# Minibinder mutations against a bacterial acylphosphatase

Target, a bacterial acylphosphatase: MVRIRTYLSGIVQGVGMRYYVSRLANRFDITGYVKNLPDGRVEIIAEGPENQIRTFLERIKKTPVGSIDNIETEWEPYKNEFTQFEVRF

Starting minibinder: MREELELTREMVQAPDFPPQEGKGFMIRVEKFFAEFLTDADRAEIRRAIAELGALLAAGELSDEELRQTIRRDPETLASKVEAGMRRKAAQ

Backbone model:
């Protein structure tokens, strides 16, 4: 079990990105959230099996919604903080 | 490509999908799948995007009415993209 903090930059807000990421996350054993930040980025906090987290990140790169210019991921100790994956505001 | 298309269908069916992001969503998805669309398909989709933009600007529809309008657009786009994928596979 691992934890990530990921930031998406580019054309990532106002295009359905949070909802796409949420639907994608449901294909995995992943908990956490996705939200828009005031600076125009999208923040993803996710916890789950390392192999599923890595696959999830690779799938995000293939998004048909928006245009990702940069992905920054920080790997953090697992906290078991969440019970589901949700869109936050 | 097919999985990405299927996820776009699923996300707009969510009860809380924000209709205000529908125009931006359609613009980006049309661009992403452009290689599978004929020029006629793209023109038709772009007219639908413009119509959605006008509906959003007018403010006369409820959020649920806007969601229903948006949900029809991904199905039309998906059908056109699938046809294009079949054409390319036959080459």
């Amino acid at each position: 079990m691992v934890r990530i903090r990921t930031y998406l930059s580019g054309i990532v807000q106002g295009v359905g990105m949070r909802y796409y990421v949420s639907r994608l996350a449901n294909r995995f054993d992943i908990t956490g959230y996705v939200k828009n930040l005031p600076d125009g980025r999208v923040e993803i906090i996710a916890e789950g099996p390392e192999n599923q987290i890595r696959t999830f990140l690779e799938r995000i790169k293939k998004t048909p919604v928006g245009s990702i210019d940069n992905i920054e991921t920080e790997w953090e100790p697992y906290k078991n903080e969440f019970t589901q994956f949700e869109v936050r505001f | 490509m097919r999985e990405e298309l299927e996820l776009t269908r699923e996300m707009v069916q969510a009860p809380d999908f924000p209709p205000q992001e529908g125009k931006g969503f359609m613009i980006r998805v049309e661009k992403f799948f452009a290689e599978f669309l004929t020029d006629a398909d793209r023109a038709e989709i772009r007219r639908a995007i413009a119509e959605l933009g006008a509906l959003l600007a007018a403010g006369e529809l409820s959020d649920e009415e806007l969601r229903q309008t948006i949900r029809r657009d991904p199905e039309t786009l998906a059908s056109k993209v699938e046809a294009g994928m079949r054409r390319k596979a036959a080459q």

All structures and outcomes here were predicted by computation, and none was tested experimentally.

## L7I, E21R and F25Y

Mutating the binder with L7I, E21R and F25Y greatly decreased predicted affinity and left no reliable pose. Binder L7 had rested against target Y20, R23, L24 and R27, and binder F25 against target V65. Binder E21 had formed a salt bridge with target R18, so the charge reversal may have introduced repulsion, although this trial did not isolate it.

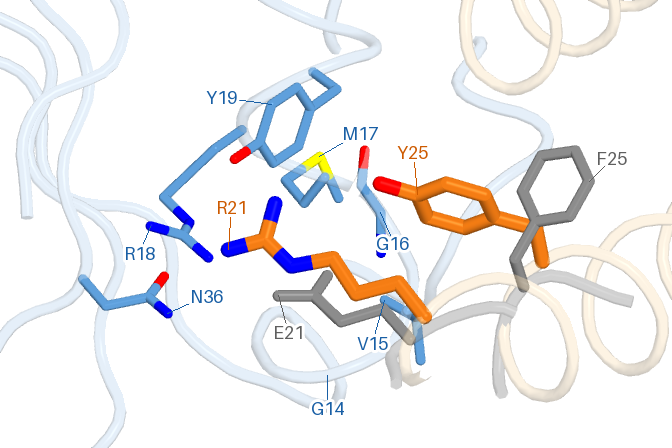
E21R and F25Y overlaid on the parent pose near target G14–Y19, with old side chains gray, new ones orange and target residues blue. The close-ups each come from a single predicted structure, whose polar contacts are dashed; only those that persist from model to model count as bonds in the text.

## F25A

F25A alone ranked far worse. The ring had covered target V65, and with alanine the binder could not be placed confidently. A methyl group was probably too small to fill this nonpolar space.

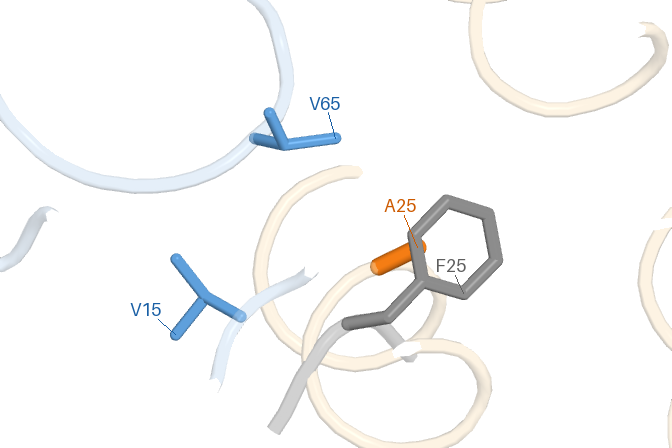
F25A overlaid on the parent pose beside target V15 and V65.

## P18V

The calculation strongly disfavored P18V. Proline had lain against target Y19 from a binder loop, and the variant had no dependable pose. Valine is also nonpolar, so the loss may reflect proline's ring shape or its restraint of the backbone.

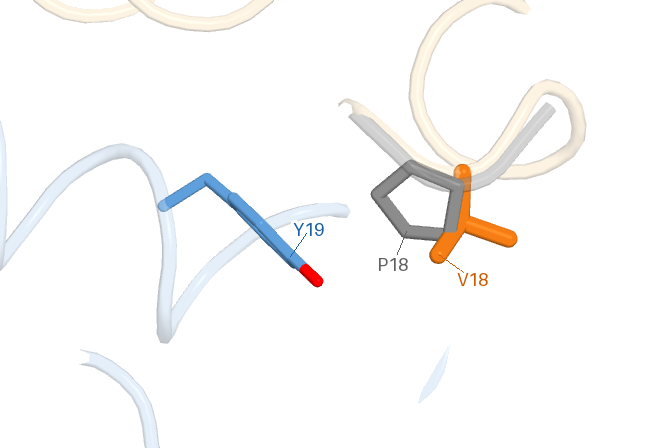
P18V overlaid on the parent pose beside target Y19.

## E4P, F25M and R28G

Together, E4P, F25M and R28G were predicted to weaken binding greatly, and the pose became uncertain. Binder E4 had paired with target R59, while binder R28 had lain across target I11, V15, V65 and G66. Besides removing those side chains, proline and glycine may have destabilized their helices.

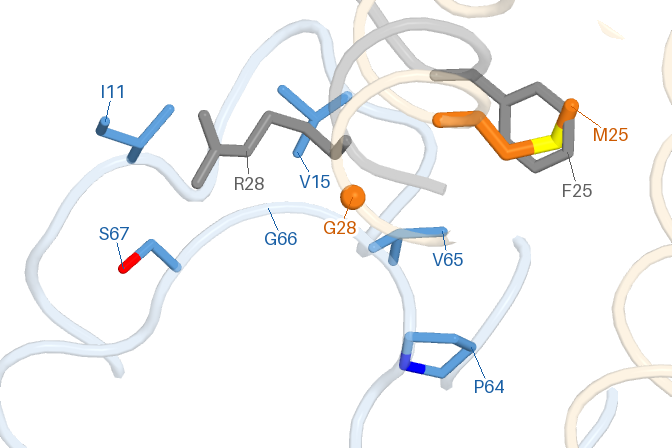
R28G and F25M near target I11, V15 and P64–S67.

## E10Y

Predicted affinity fell sharply with E10Y, and no convincing complex emerged. Binder E10 had made salt bridges with target R23 and R27. Neutral tyrosine could not supply the negative charge that these arginines appeared to favor.

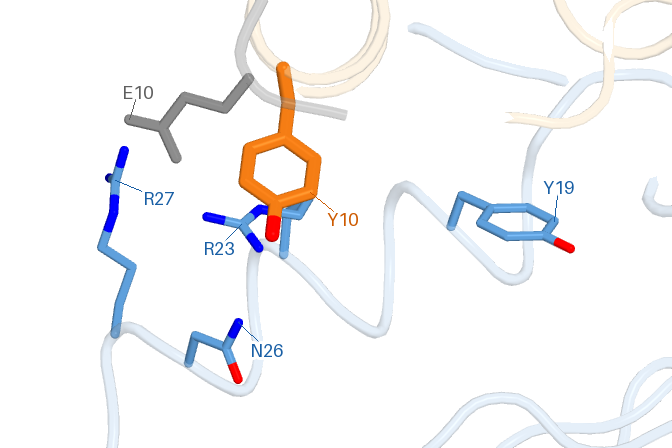
E10Y overlaid on the parent pose near target R23 and R27.

## E21N, V29Y and F32N

The combination of E21N, V29Y and F32N ranked far worse, without a trustworthy pose. Binder E21 had engaged target R18 and the backbone of V15 and G16. Binder V29 had grazed target P64 and V65, and binder F32 had covered target T63 and P64. Lost charge, crowding or lost nonpolar surface could each have contributed.

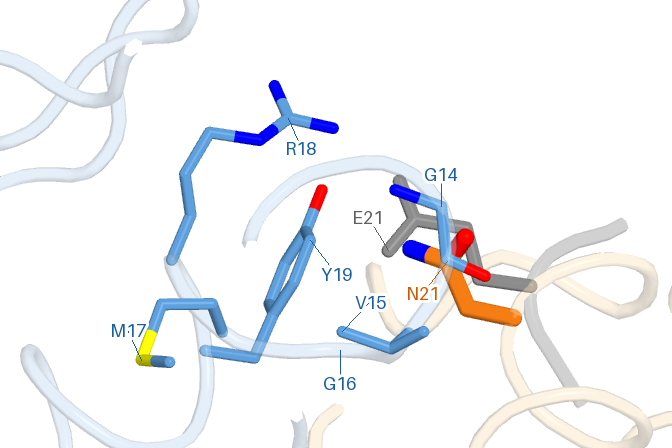
E21N overlaid on the parent pose beside target G14–Y19.

## R28F

R28F was strongly favored by the calculation and entered the parent sequence. Phenylalanine met the same target residues as arginine had: I11, V15, V65 and G66. This largely nonpolar patch probably accommodated a neutral side chain more readily than a charged one. Elsewhere, binder D16 gained a hydrogen bond to target Y19, and binder E21 lost its bond to the target V15 backbone.

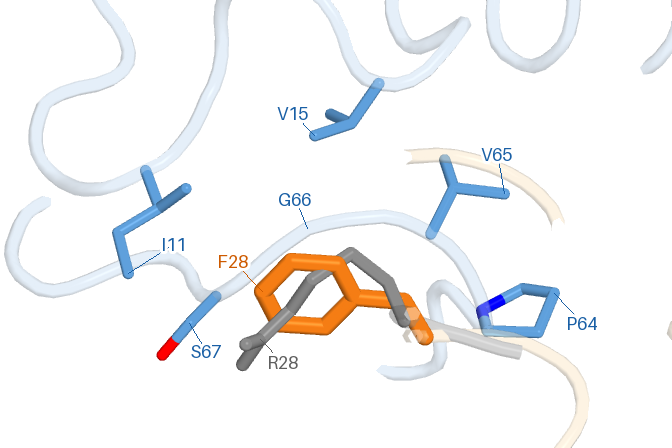
R28F against target I11, V15, V65 and G66.

## L7I, T8V and F25M

With L7I, T8V and F25M, predicted affinity increased, and all three were carried forward. Binder I7 kept leucine's contacts, while binder V8 reached target Y20 as well as P64, plausibly helped by exchanging a hydroxyl for a methyl. Binder M25 only brushed target G14, V15 and V65.

Binder E21 regained its bond to the target V15 backbone, and binder V29 formed a backbone hydrogen bond with target P64. The gain could not be assigned to one mutation, but L7I and F25M, both seen in poorly ranked combinations earlier, were tolerated here.

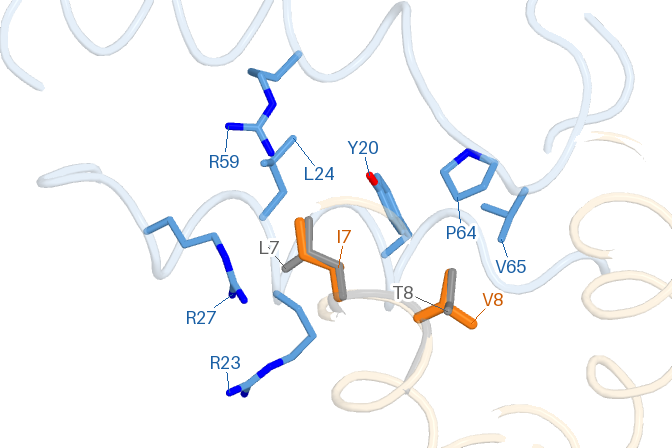
L7I and T8V near target Y20, R23, L24, R27 and P64.

## D16I

D16I left predicted affinity about the same and was not kept. Isoleucine stayed against target Y19 and reached F89, but the backbone hydrogen bond to Y19 disappeared. The added packing may have offset that loss.

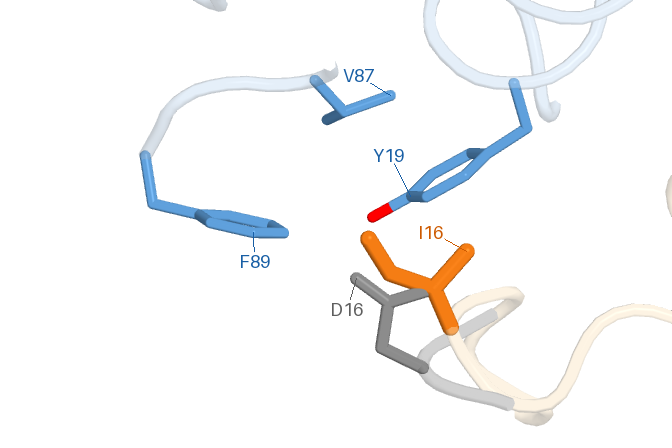
D16I near target Y19, V87 and F89.

## I7Y, M11F and F17V

The calculation heavily disfavored I7Y, M11F and F17V together, yielding no credible pose. Binder I7 and M11 had flanked target Y20, and binder M11 and F17 had both met target Y19. The new rings may have crowded the target helix while the smaller valine left a gap.

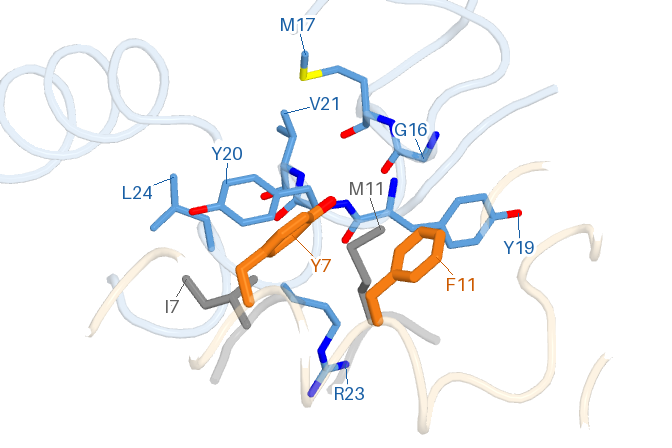
I7Y and M11F overlaid on the parent pose near target Y19, Y20, R23 and L24.

## V8Q

V8Q was predicted to weaken binding. Valine had touched target Y20 and P64, whereas glutamine held no consistent contact, and binder E21 lost its bond to the target V15 backbone. A compact nonpolar group seemed to suit this spot better than a long polar one.

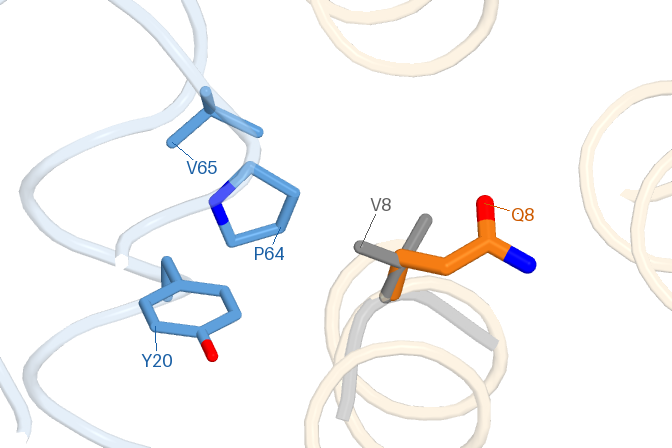
V8Q beside target Y20, P64 and V65.

## G24N, M25F and F32R

G24N, M25F and F32R together ranked worse than the parent sequence. Binder N24 and F25 made firmer contact with target V15 and V65, respectively, but binder R32 kept only P64 of the target K62–P64 stretch. Binder V8 also left target Y20, and binder F17 left target Y19. Those losses, or a positive charge near target K62, may have outweighed the gains.

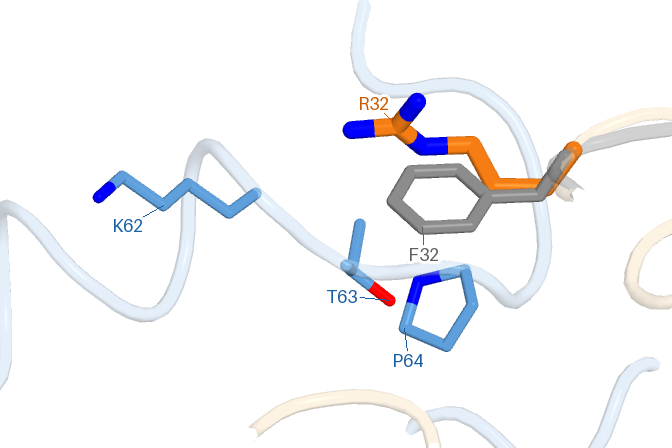
F32R beside target K62, T63 and P64.

## F32M

The ranking was essentially unchanged by F32M, so the parent sequence stayed. Like arginine, methionine retained target P64 while losing K62 and T63. This suggested that neither those two contacts nor an aromatic ring was essential.

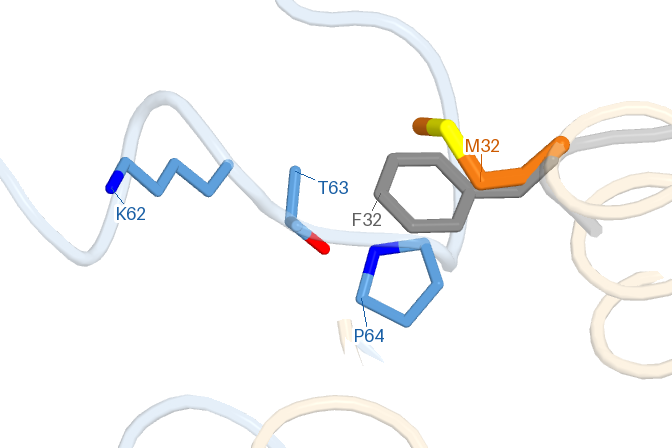
F32M beside target K62, T63 and P64.

## E21V

Predicted affinity dropped steeply with E21V. Valine could neither pair with target R18 nor accept hydrogen bonds from the backbone of target V15 and G16. The binder shifted, and its I7 lost target L24 and R27. Tested alone, this mutation pointed to the glutamate as an anchor for the pose.

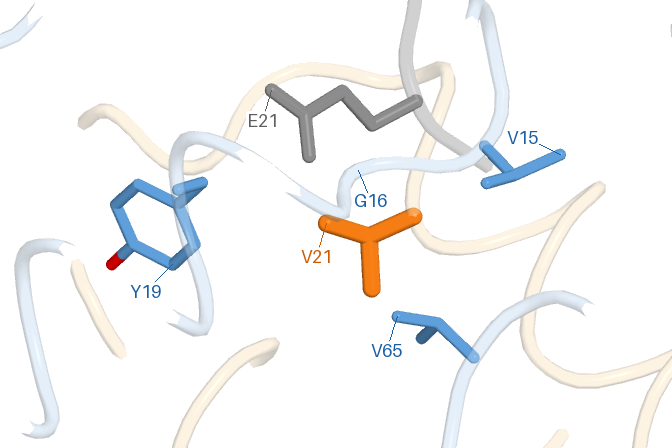
E21V near target V15, G16, Y19 and V65, with the old binder overlaid on the new pose.

## V8W, F17Y and E21S

V8W, F17Y and E21S were jointly predicted to weaken binding severely, and no pose was well supported. Tryptophan may have been too large beside target Y20 and P64, and tyrosine added a hydroxyl to the ring that had met target Y19. Serine lacked glutamate's reach and charge, which might alone have sufficed given the result for E21V.

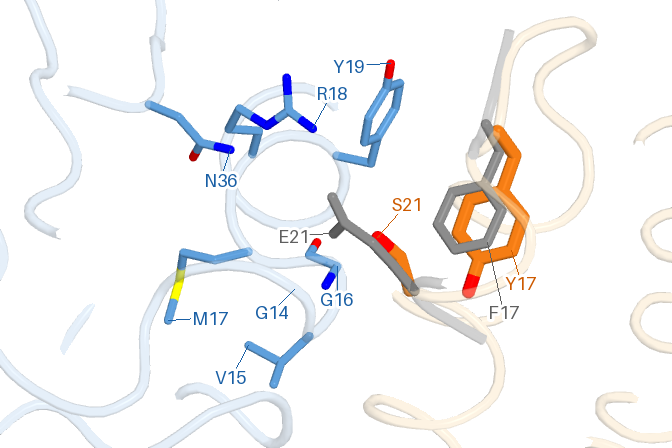
E21S and F17Y overlaid on the parent pose near target G14–Y19.

## P74F

P74F ranked better and joined the parent sequence. Neither residue at this position in the binder's fourth helix made lasting contact with the target, so contacts did not explain the gain. Removing proline may have steadied the helix.

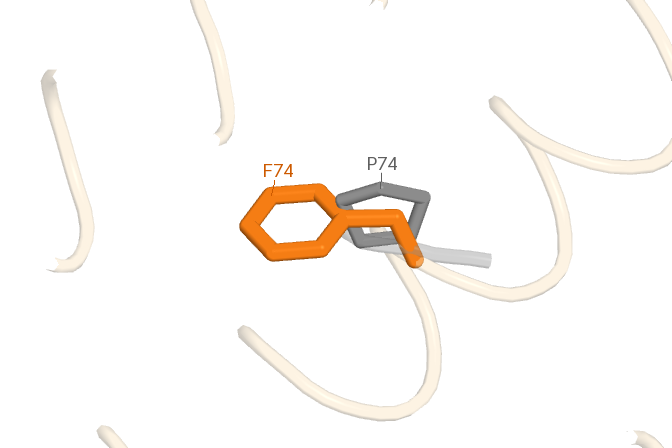
P74F, with no target residue close enough to be drawn.

## F28Q

The calculation was about neutral toward F28Q, which was not adopted. Glutamine kept target V15, V65 and G66 but lost I11 and S67, while binder M25 settled against target V65. The earlier gain from R28F may therefore have owed more to removing arginine than to adding a ring.

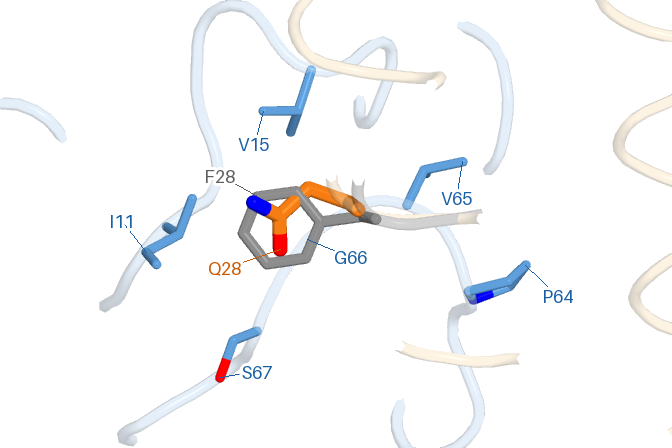
F28Q near target I11, V15 and V65–S67.

## The final design

The best design carried L7I, T8V, F25M, R28F and P74F. It ranked far better than the start, and its interface was predicted with confidence.

Final sequence: MREELEIVREMVQAPDFPPQEGKGMMIFVEKFFAEFLTDADRAEIRRAIAELGALLAAGELSDEELRQTIRRDFETLASKVEAGMRRKAAQ

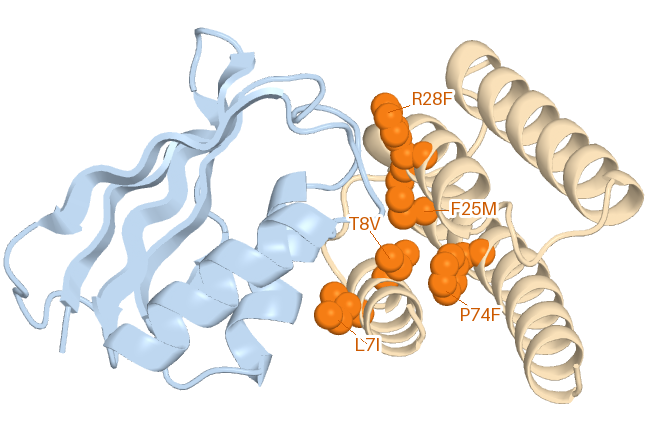
The final complex, with the target pale blue, the binder pale orange and the mutated side chains as orange spheres.

## What the target wants from a binder

The predictions favored two acidic anchors on the binder: E21, facing target R18 and the V15–G16 backbone, and E10, near target R23 and R27. Binder E3 added salt bridges to target R27 and R59 but was never varied.

Between the anchors, the favored design placed aliphatic side chains at binder positions 7, 8 and 11 around target Y20, with binder F17 and P18 against target Y19. Near target V15, P64 and V65, binder position 25 accepted phenylalanine or methionine, as did position 32, and position 28 suited neutral phenylalanine or glutamine.

The predictions argued against replacing either anchor or binder P18, and against binder A25, Q8 or R28. Large rings at binder positions 7, 8 and 11 were also disfavored, though only in combination with other mutations.